# Recognition of a cupin domain by a minibinder

The target is a cupin type-2 domain-containing protein from *Faecalibacillus intestinalis*, possibly a single domain of it. Its site consists mainly of β-strands bearing aromatic and aliphatic side chains, bordered by charged residues. All structures and binding outcomes described here are computed, not measured.

Target: MFETEDEDLKYTLKWLVPNSQKNDMEPIIITLQPGGQYKEDKPHEGEEFGYVLTGSIFLHLGDKKNKVRKGESFYFKPRANHYISNPGKNEAKVVWVSTPPMF

Starting binder: SEDDEFSLSVTLEIAMLVMELAKNDEDKLKRVFETIKKKGVKGVKIFDDDELGLLLIFPVNKKFLKKFKEAEKEVEKEEQ

In silico complex, binder last:
């Protein structure tokens, strides 16, 4: 399974579907260590969906910041800059899907 | 609680229902979520901003799935 990590942002990202960039959907699992975050993505067309497997995260969309807890999902159209962060003390793990592929 | 147990099948069904409705009729999706929230389901957050668009945060469990299906039927009746 293809994966990458970022030591500065403190995440590990695993692509769940090989060659998903030719598909409409790009599903990943991202693991955020305490204090970690994903890189900030610019606005794009499409939709994003996430499900929090463990821990909690904050979903940033434009200037809004919303906590999403274990067992909760989020859905949005990415019309503004967006990313997820983990300011907590425990690891957070999220299944995250983007249309189109943007990871 | 007992209703918070993770279920892959429930999660996938909710994801499919939400994304299909979002693709076909975003206004209806919003009304369905508003109806679910009125039914007292905890953890449902609905943000609809002119610049940011629709943001939904919701629990993924059997109770939510049941309420989603009930709300979808109620909203469809209102449109007839």
């Amino acid at each position: 399974m293809f994966e990458t990590e970022d030591e500065d942002l403190k995440y590990t990202l695993k692509w769940l579907v090989p060659n998903s960039q030719k598909n409409d959907m790009e599903p990943i699992i991202i693991t955020l260590q305490p204090g970690g975050q994903y890189k900030e993505d610019k606005p794009h067309e499409g939709e994003e969906f996430g499900y929090v497997l463990t821990g909690s995260i904050f979903l940033h969309l434009g200037d809004k910041k919303n906590k999403v807890r274990k067992g909760e999902s989020f859905y949005f159209k990415p019309r503004a800059n967006h990313y997820i962060s983990n300011p907590g003390k425990n690891e957070a793990k999220v299944v995250w899907v983007s249309t189109p592929p943007m990871f | 609680s007992e209703d918070d147990e993770f279920s892959l099948s429930v999660t996938l069904e909710i994801a499919m229902l939400v994304m299909e409705l979002a693709k076909n009729d975003e206004d209806k999706l919003k009304r369905v979520f508003e109806t679910i929230k009125k039914k007292g389901v905890k953890g449902v957050k609905i943000f609809d901003d002119d610049e940011l668009g629709l943001l939904l945060i919701f629990p993924v469990n059997k109770k939510f799935l049941k309420k989603f299906k009930e709300a979808e039927k109620e909203v469809e009746k209102e449109e007839q």

The 80-residue binder pairs its second strand with the target backbone at G71, S73 and Y75, while its first helix covers target F49, Y51 and Y75. Each variant is compared with the parent sequence, the best design up to that point. Changes always refer to the binder.

## 1. A15Q and L52N

Together, A15Q in the first helix and L52N in the second strand are predicted to improve binding. Q15 keeps alanine's contact with target F49 and adds hydrogen bonds to S73 and the F74 backbone. N52 stays against target L61, trading contact with K64 for a hydrogen bond to D63. Either amide may be responsible, and both are carried forward.

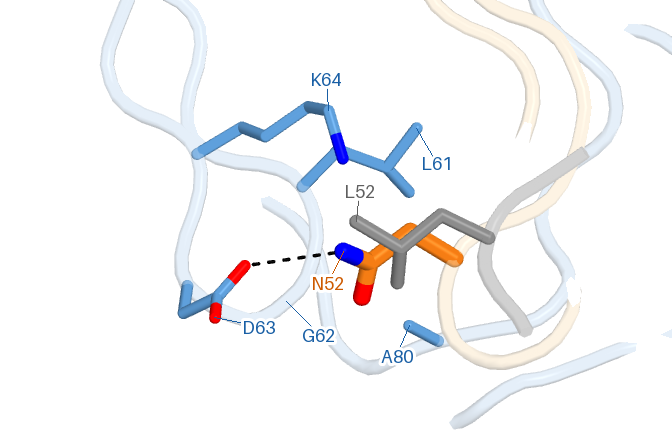
L52N beside target L61, D63 and K64, with the old side chain gray, the new one orange and target residues blue. These views use one predicted model apiece and draw its polar contacts as dashes; the text counts only contacts that most of the models share.

## 2. L55F

With L55F in the second strand, predicted binding is weaker. Leucine rests against target L59 and F76; phenylalanine also reaches L61 and N66, but binder V60 loses contact with target S73. The ring may shift the strand, so touching more residues need not mean fitting better. Leucine stays.

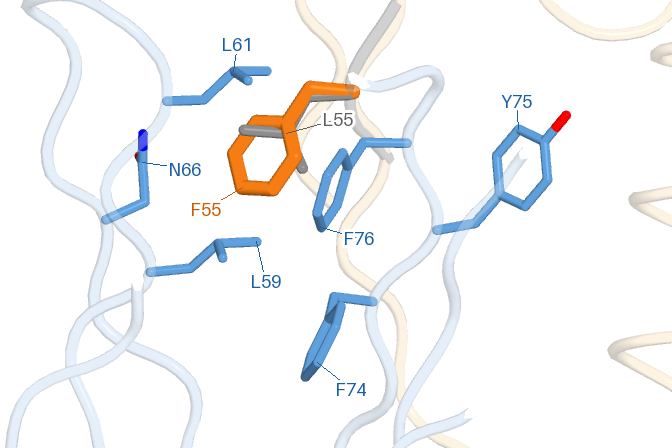
L55F with target L59, L61, N66 and F76.

## 3. A22W, D49M and L54Y

Combining A22W in the first helix with D49M and L54Y in the strands is expected to hurt greatly. W22 extends from target Y75 to K77, M49 replaces a salt bridge to K64 with nonpolar contact, and Y54 loses the backbone hydrogen bond to K77. Lost polar bonds or added bulk could explain the result, and all three changes are discarded.

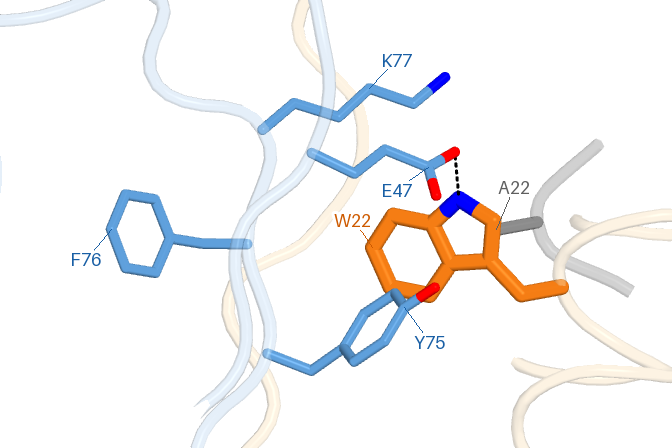
A22W near target Y75 and K77.

## 4. L55I and I57V

The second-strand changes L55I and I57V give what is expected to be a weaker binder. I55 touches target L61 instead of L59 and F76, while the shorter V57 keeps V68 but loses N66. Although β-branched residues generally suit strands, this pair seems to fill the surface less well and is not kept.

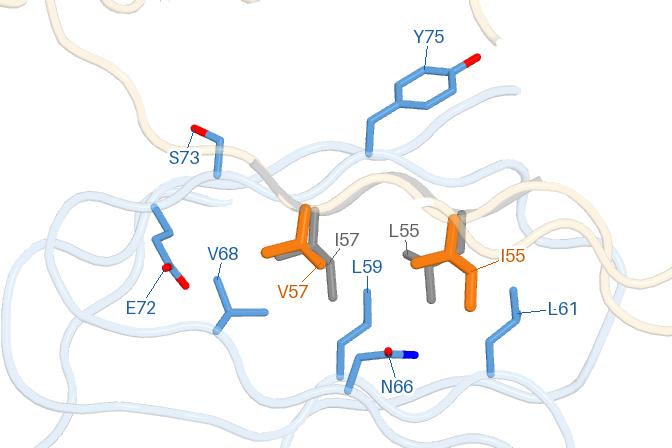
L55I and I57V with target L59, L61, N66 and V68.

## 5. G43N

G43N, in a loop, leaves predicted binding about the same. Both residues only graze target E72, suggesting a peripheral position. The parent sequence keeps glycine.

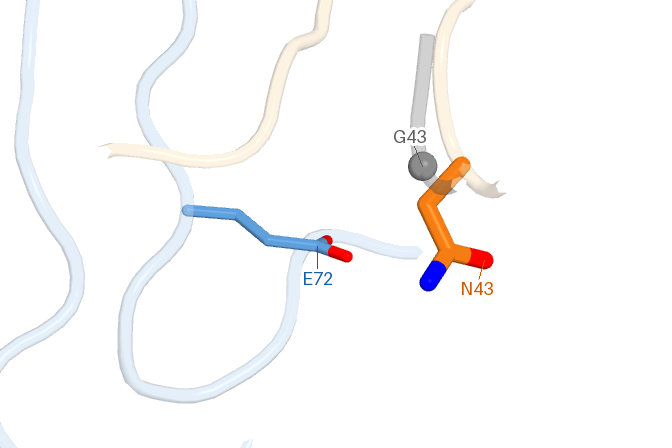
G43N beside target E72.

## 6. I57F

In the second strand, I57F is predicted to impair binding. The ring adds target L59 and F74 to isoleucine's contacts with N66 and V68. However, binder Q15 loses its hydrogen bond to the F74 backbone and V60 parts from target S73, so the bulk may disturb the surrounding fit. Isoleucine remains.

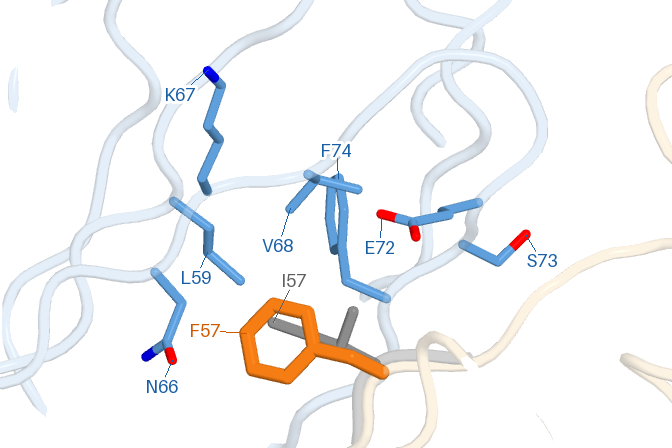
I57F among target L59, N66, V68 and F74.

## 7. A22G

A22G, near the end of the first helix, makes predicted binding much stronger. Alanine's contact with target Y75 gives way to a hydrogen bond from the glycine backbone to K77, and binder M19 gains target E47, E48 and V97. Removing the methyl group probably lets the helix settle closer, outweighing hydrogen bonds lost at binder positions 15, 52 and 54. This variant becomes the parent sequence.

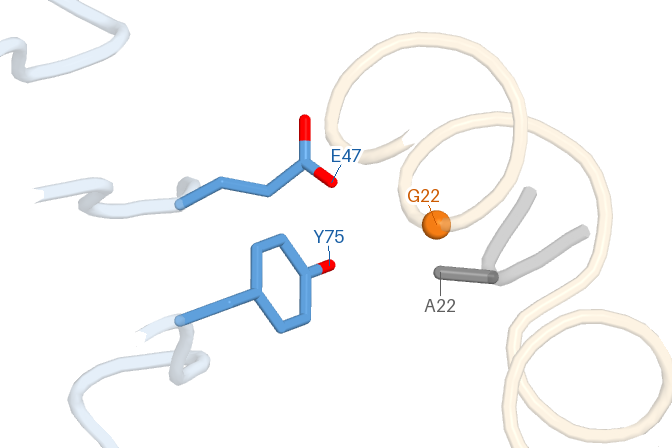
A22G near target E47 and Y75.

## 8. S7L, L56V and E78A

S7L in the first helix, L56V in the second strand and E78A in the third helix are together expected to hurt substantially. L7 just brushes target Y51, V56 preserves leucine's contacts with Y75, and position 78 has no steady partner before or after. These local contacts do not explain the decline, though binder M19 loses target E47, E48 and V97. The set is dropped.

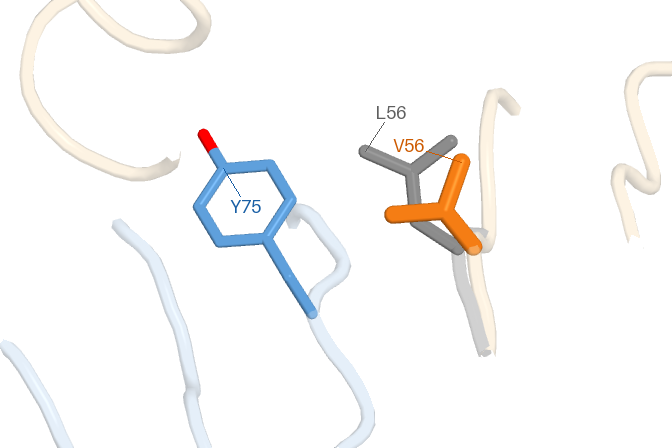
L56V beside target Y75.

## 9. F58L

Predicted binding is weaker with F58L in the second strand. Leucine retains the backbone hydrogen bond to target S73 but loses the ring's contacts with F49 and F74. Binder M19 also loses target E48 and V97. An aromatic side chain appears to fill this space better, and F58 is retained.

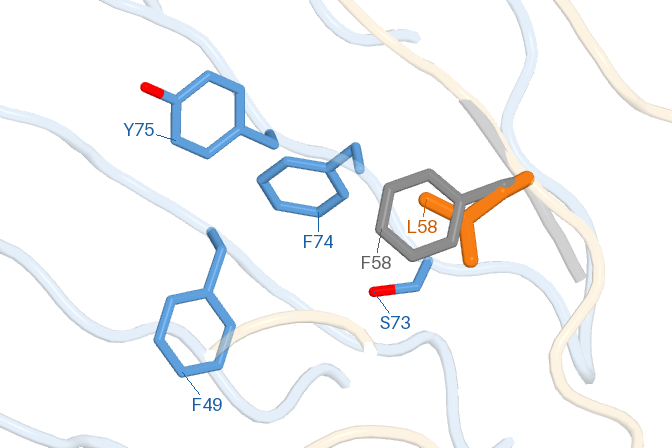
F58L with target F49, S73 and F74.

## 10. S7L, T11A and F47Q

The variant with S7L and T11A in the first helix and F47Q in the first strand is expected to be a stronger binder. L7 again grazes target Y51, while A11 keeps threonine's contact with that ring and binder L8 joins it. Where phenylalanine merely lay against target N66, Q47 hydrogen-bonds to it and touches K64, plausibly a better match for this polar edge. The contributions cannot be separated, and all three changes enter the parent sequence.

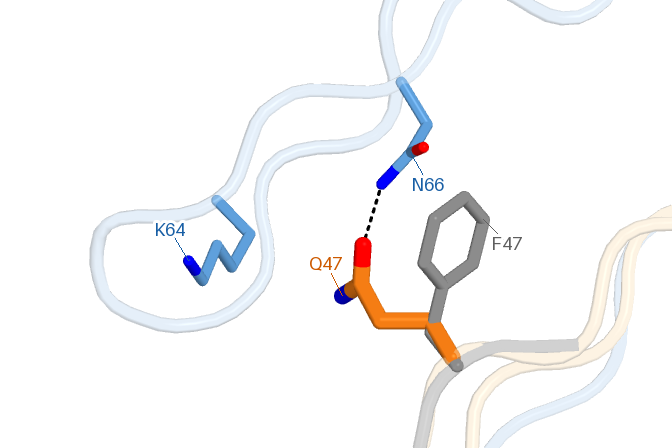
F47Q beside target K64 and N66.

## 11. L12P

L12P, within the first helix, is expected to hurt. Leucine's faint contact with target V95 disappears, and binder L8 and A11 leave target Y51 while I14 leaves F49. Proline lacks the amide hydrogen needed for helical hydrogen bonding and probably distorts this segment. It is not adopted.

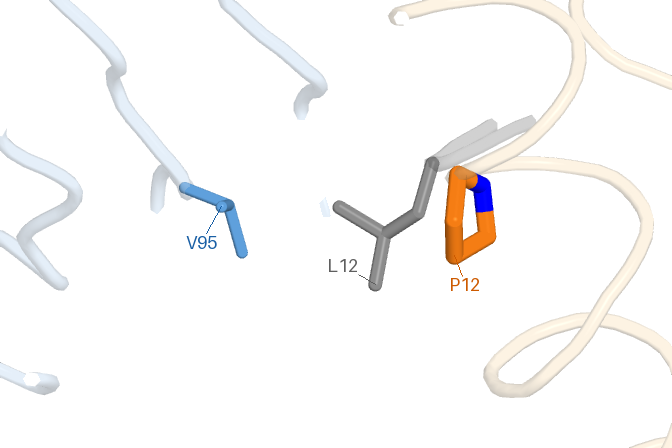
L12P near target V95.

## 12. M19N and L56I

M19N in the first helix with L56I in the second strand has little net effect on predicted binding. Methionine's broad contact with target E47, E48, F49, Y75, V97 and T99 shrinks to glancing touches. I56 keeps only the backbone hydrogen bond to Y75. Renewed hydrogen bonds from binder Q15 to target S73 and F74 may compensate. The parent sequence stands.

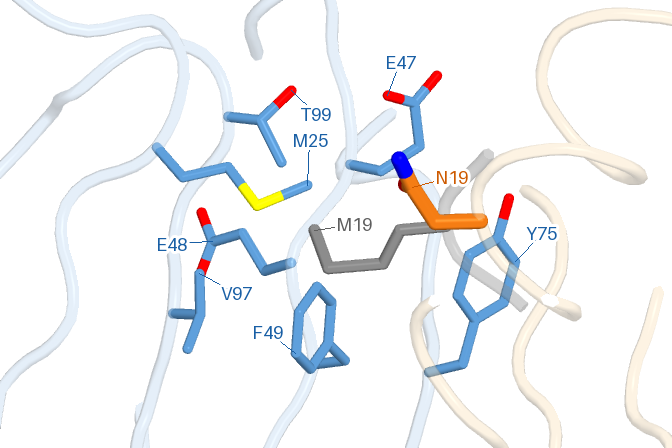
M19N among target E47, F49, Y75, V97 and T99.

## 13. A11V and G53E

Pairing A11V in the first helix with G53E in the second strand is predicted to impair binding. V11 still meets target Y51, and E53 turns a marginal contact with R79 into a salt bridge. Yet binder L8 loses target Y51 and I14 loses F49, perhaps because valine props the helix away. Neither change is tested alone, and neither is kept.

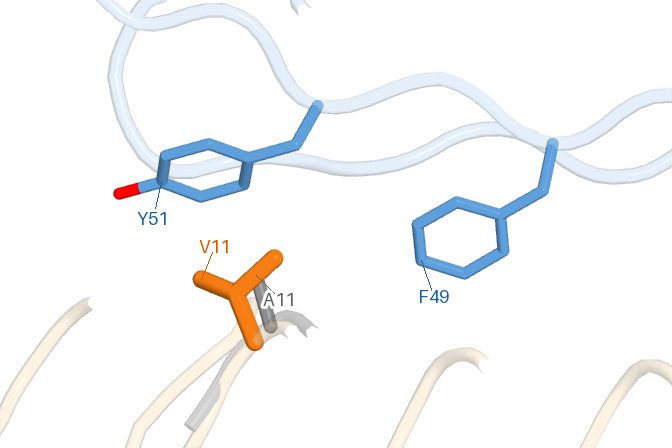
A11V with target F49 and Y51.

## 14. I14N

With I14N in the first helix, predicted binding is much weaker. Asparagine still touches target F49, but a polar amide is a poor substitute for hydrocarbon against an aromatic ring. Binder L8 loses target Y51 and M19 loses E47 and E48, suggesting that the helix loosens along its length. I14 stays.

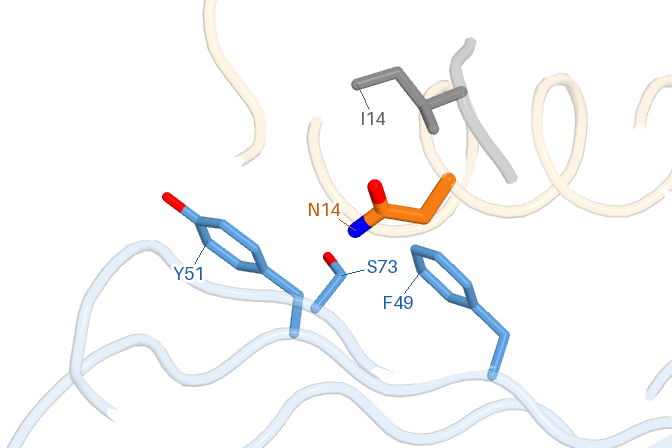
I14N near target F49, Y51 and S73, with the old binder laid onto the new pose.

## 15. Q15Y, L54W and F58H

Q15Y in the first helix, with L54W and F58H in the second strand, is expected to give a far weaker binder. Y15 keeps target F49 but exchanges V97 for M25, and W54 lies against Y75 and K77, which leucine only skimmed. H58 loses target F49, as do binder I14 and M19. Disruption around that ring is a plausible shared cause, and the changes are set aside.

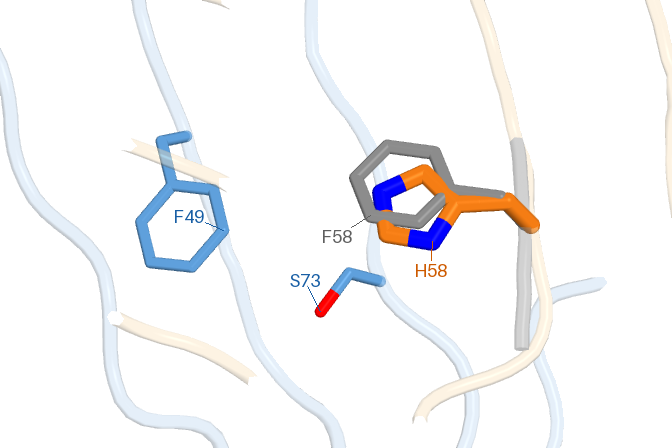
F58H with target F49 and S73.

## 16. L55P

L55P, in the second strand, is predicted to impair binding. Proline touches target L61 but gives up leucine's contacts with L59, N66 and F76. Its short, constrained ring probably cannot fill the same space and may strain the strand. Leucine is retained.

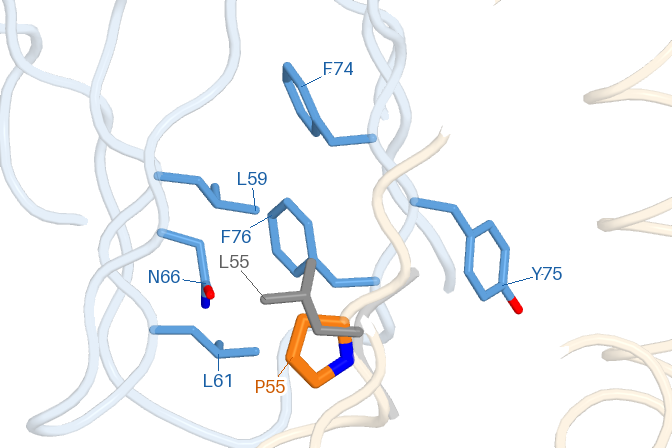
L55P with target L59, L61, N66 and F76.

## The resulting design

The best design is variant 10, carrying S7L, T11A, A15Q, A22G, F47Q and L52N. Its modelled interface is confident, and its predicted binding is much stronger than that of the starting binder.

Final binder: SEDDEFLLSVALEIQMLVMELGKNDEDKLKRVFETIKKKGVKGVKIQDDDENGLLLIFPVNKKFLKKFKEAEKEVEKEEQ

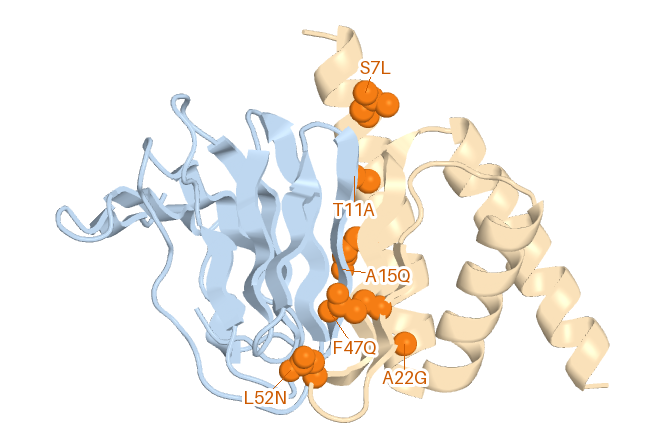
The final complex, with the target pale blue, the binder pale orange and side chains that differ from the start shown as orange spheres.

## What this target wants

The predictions favor a strand that pairs through binder L56, F58 and V60 with the backbone of target Y75, S73 and G71. Side-chain shape matters along it: leucine at 55 against target L59 and F76, isoleucine at 57 against V68, and phenylalanine at 58 against F49.

They also favor a close-lying helix, with hydrophobic I14 on target F49 and glycine at 22 beside K77. Alanine at 11, facing target Y51, has support only in combination with other changes. The same holds for the amides at 15, 47 and 52, the last two of which hydrogen-bond to target N66 and D63. M19 makes broad contact, but its replacement is tolerated alongside L56I.

The models argue against phenylalanine at 55 or 57, proline at 12 or 55, and asparagine at 14. Here, additional contacts or a new salt bridge do not ensure stronger predicted binding.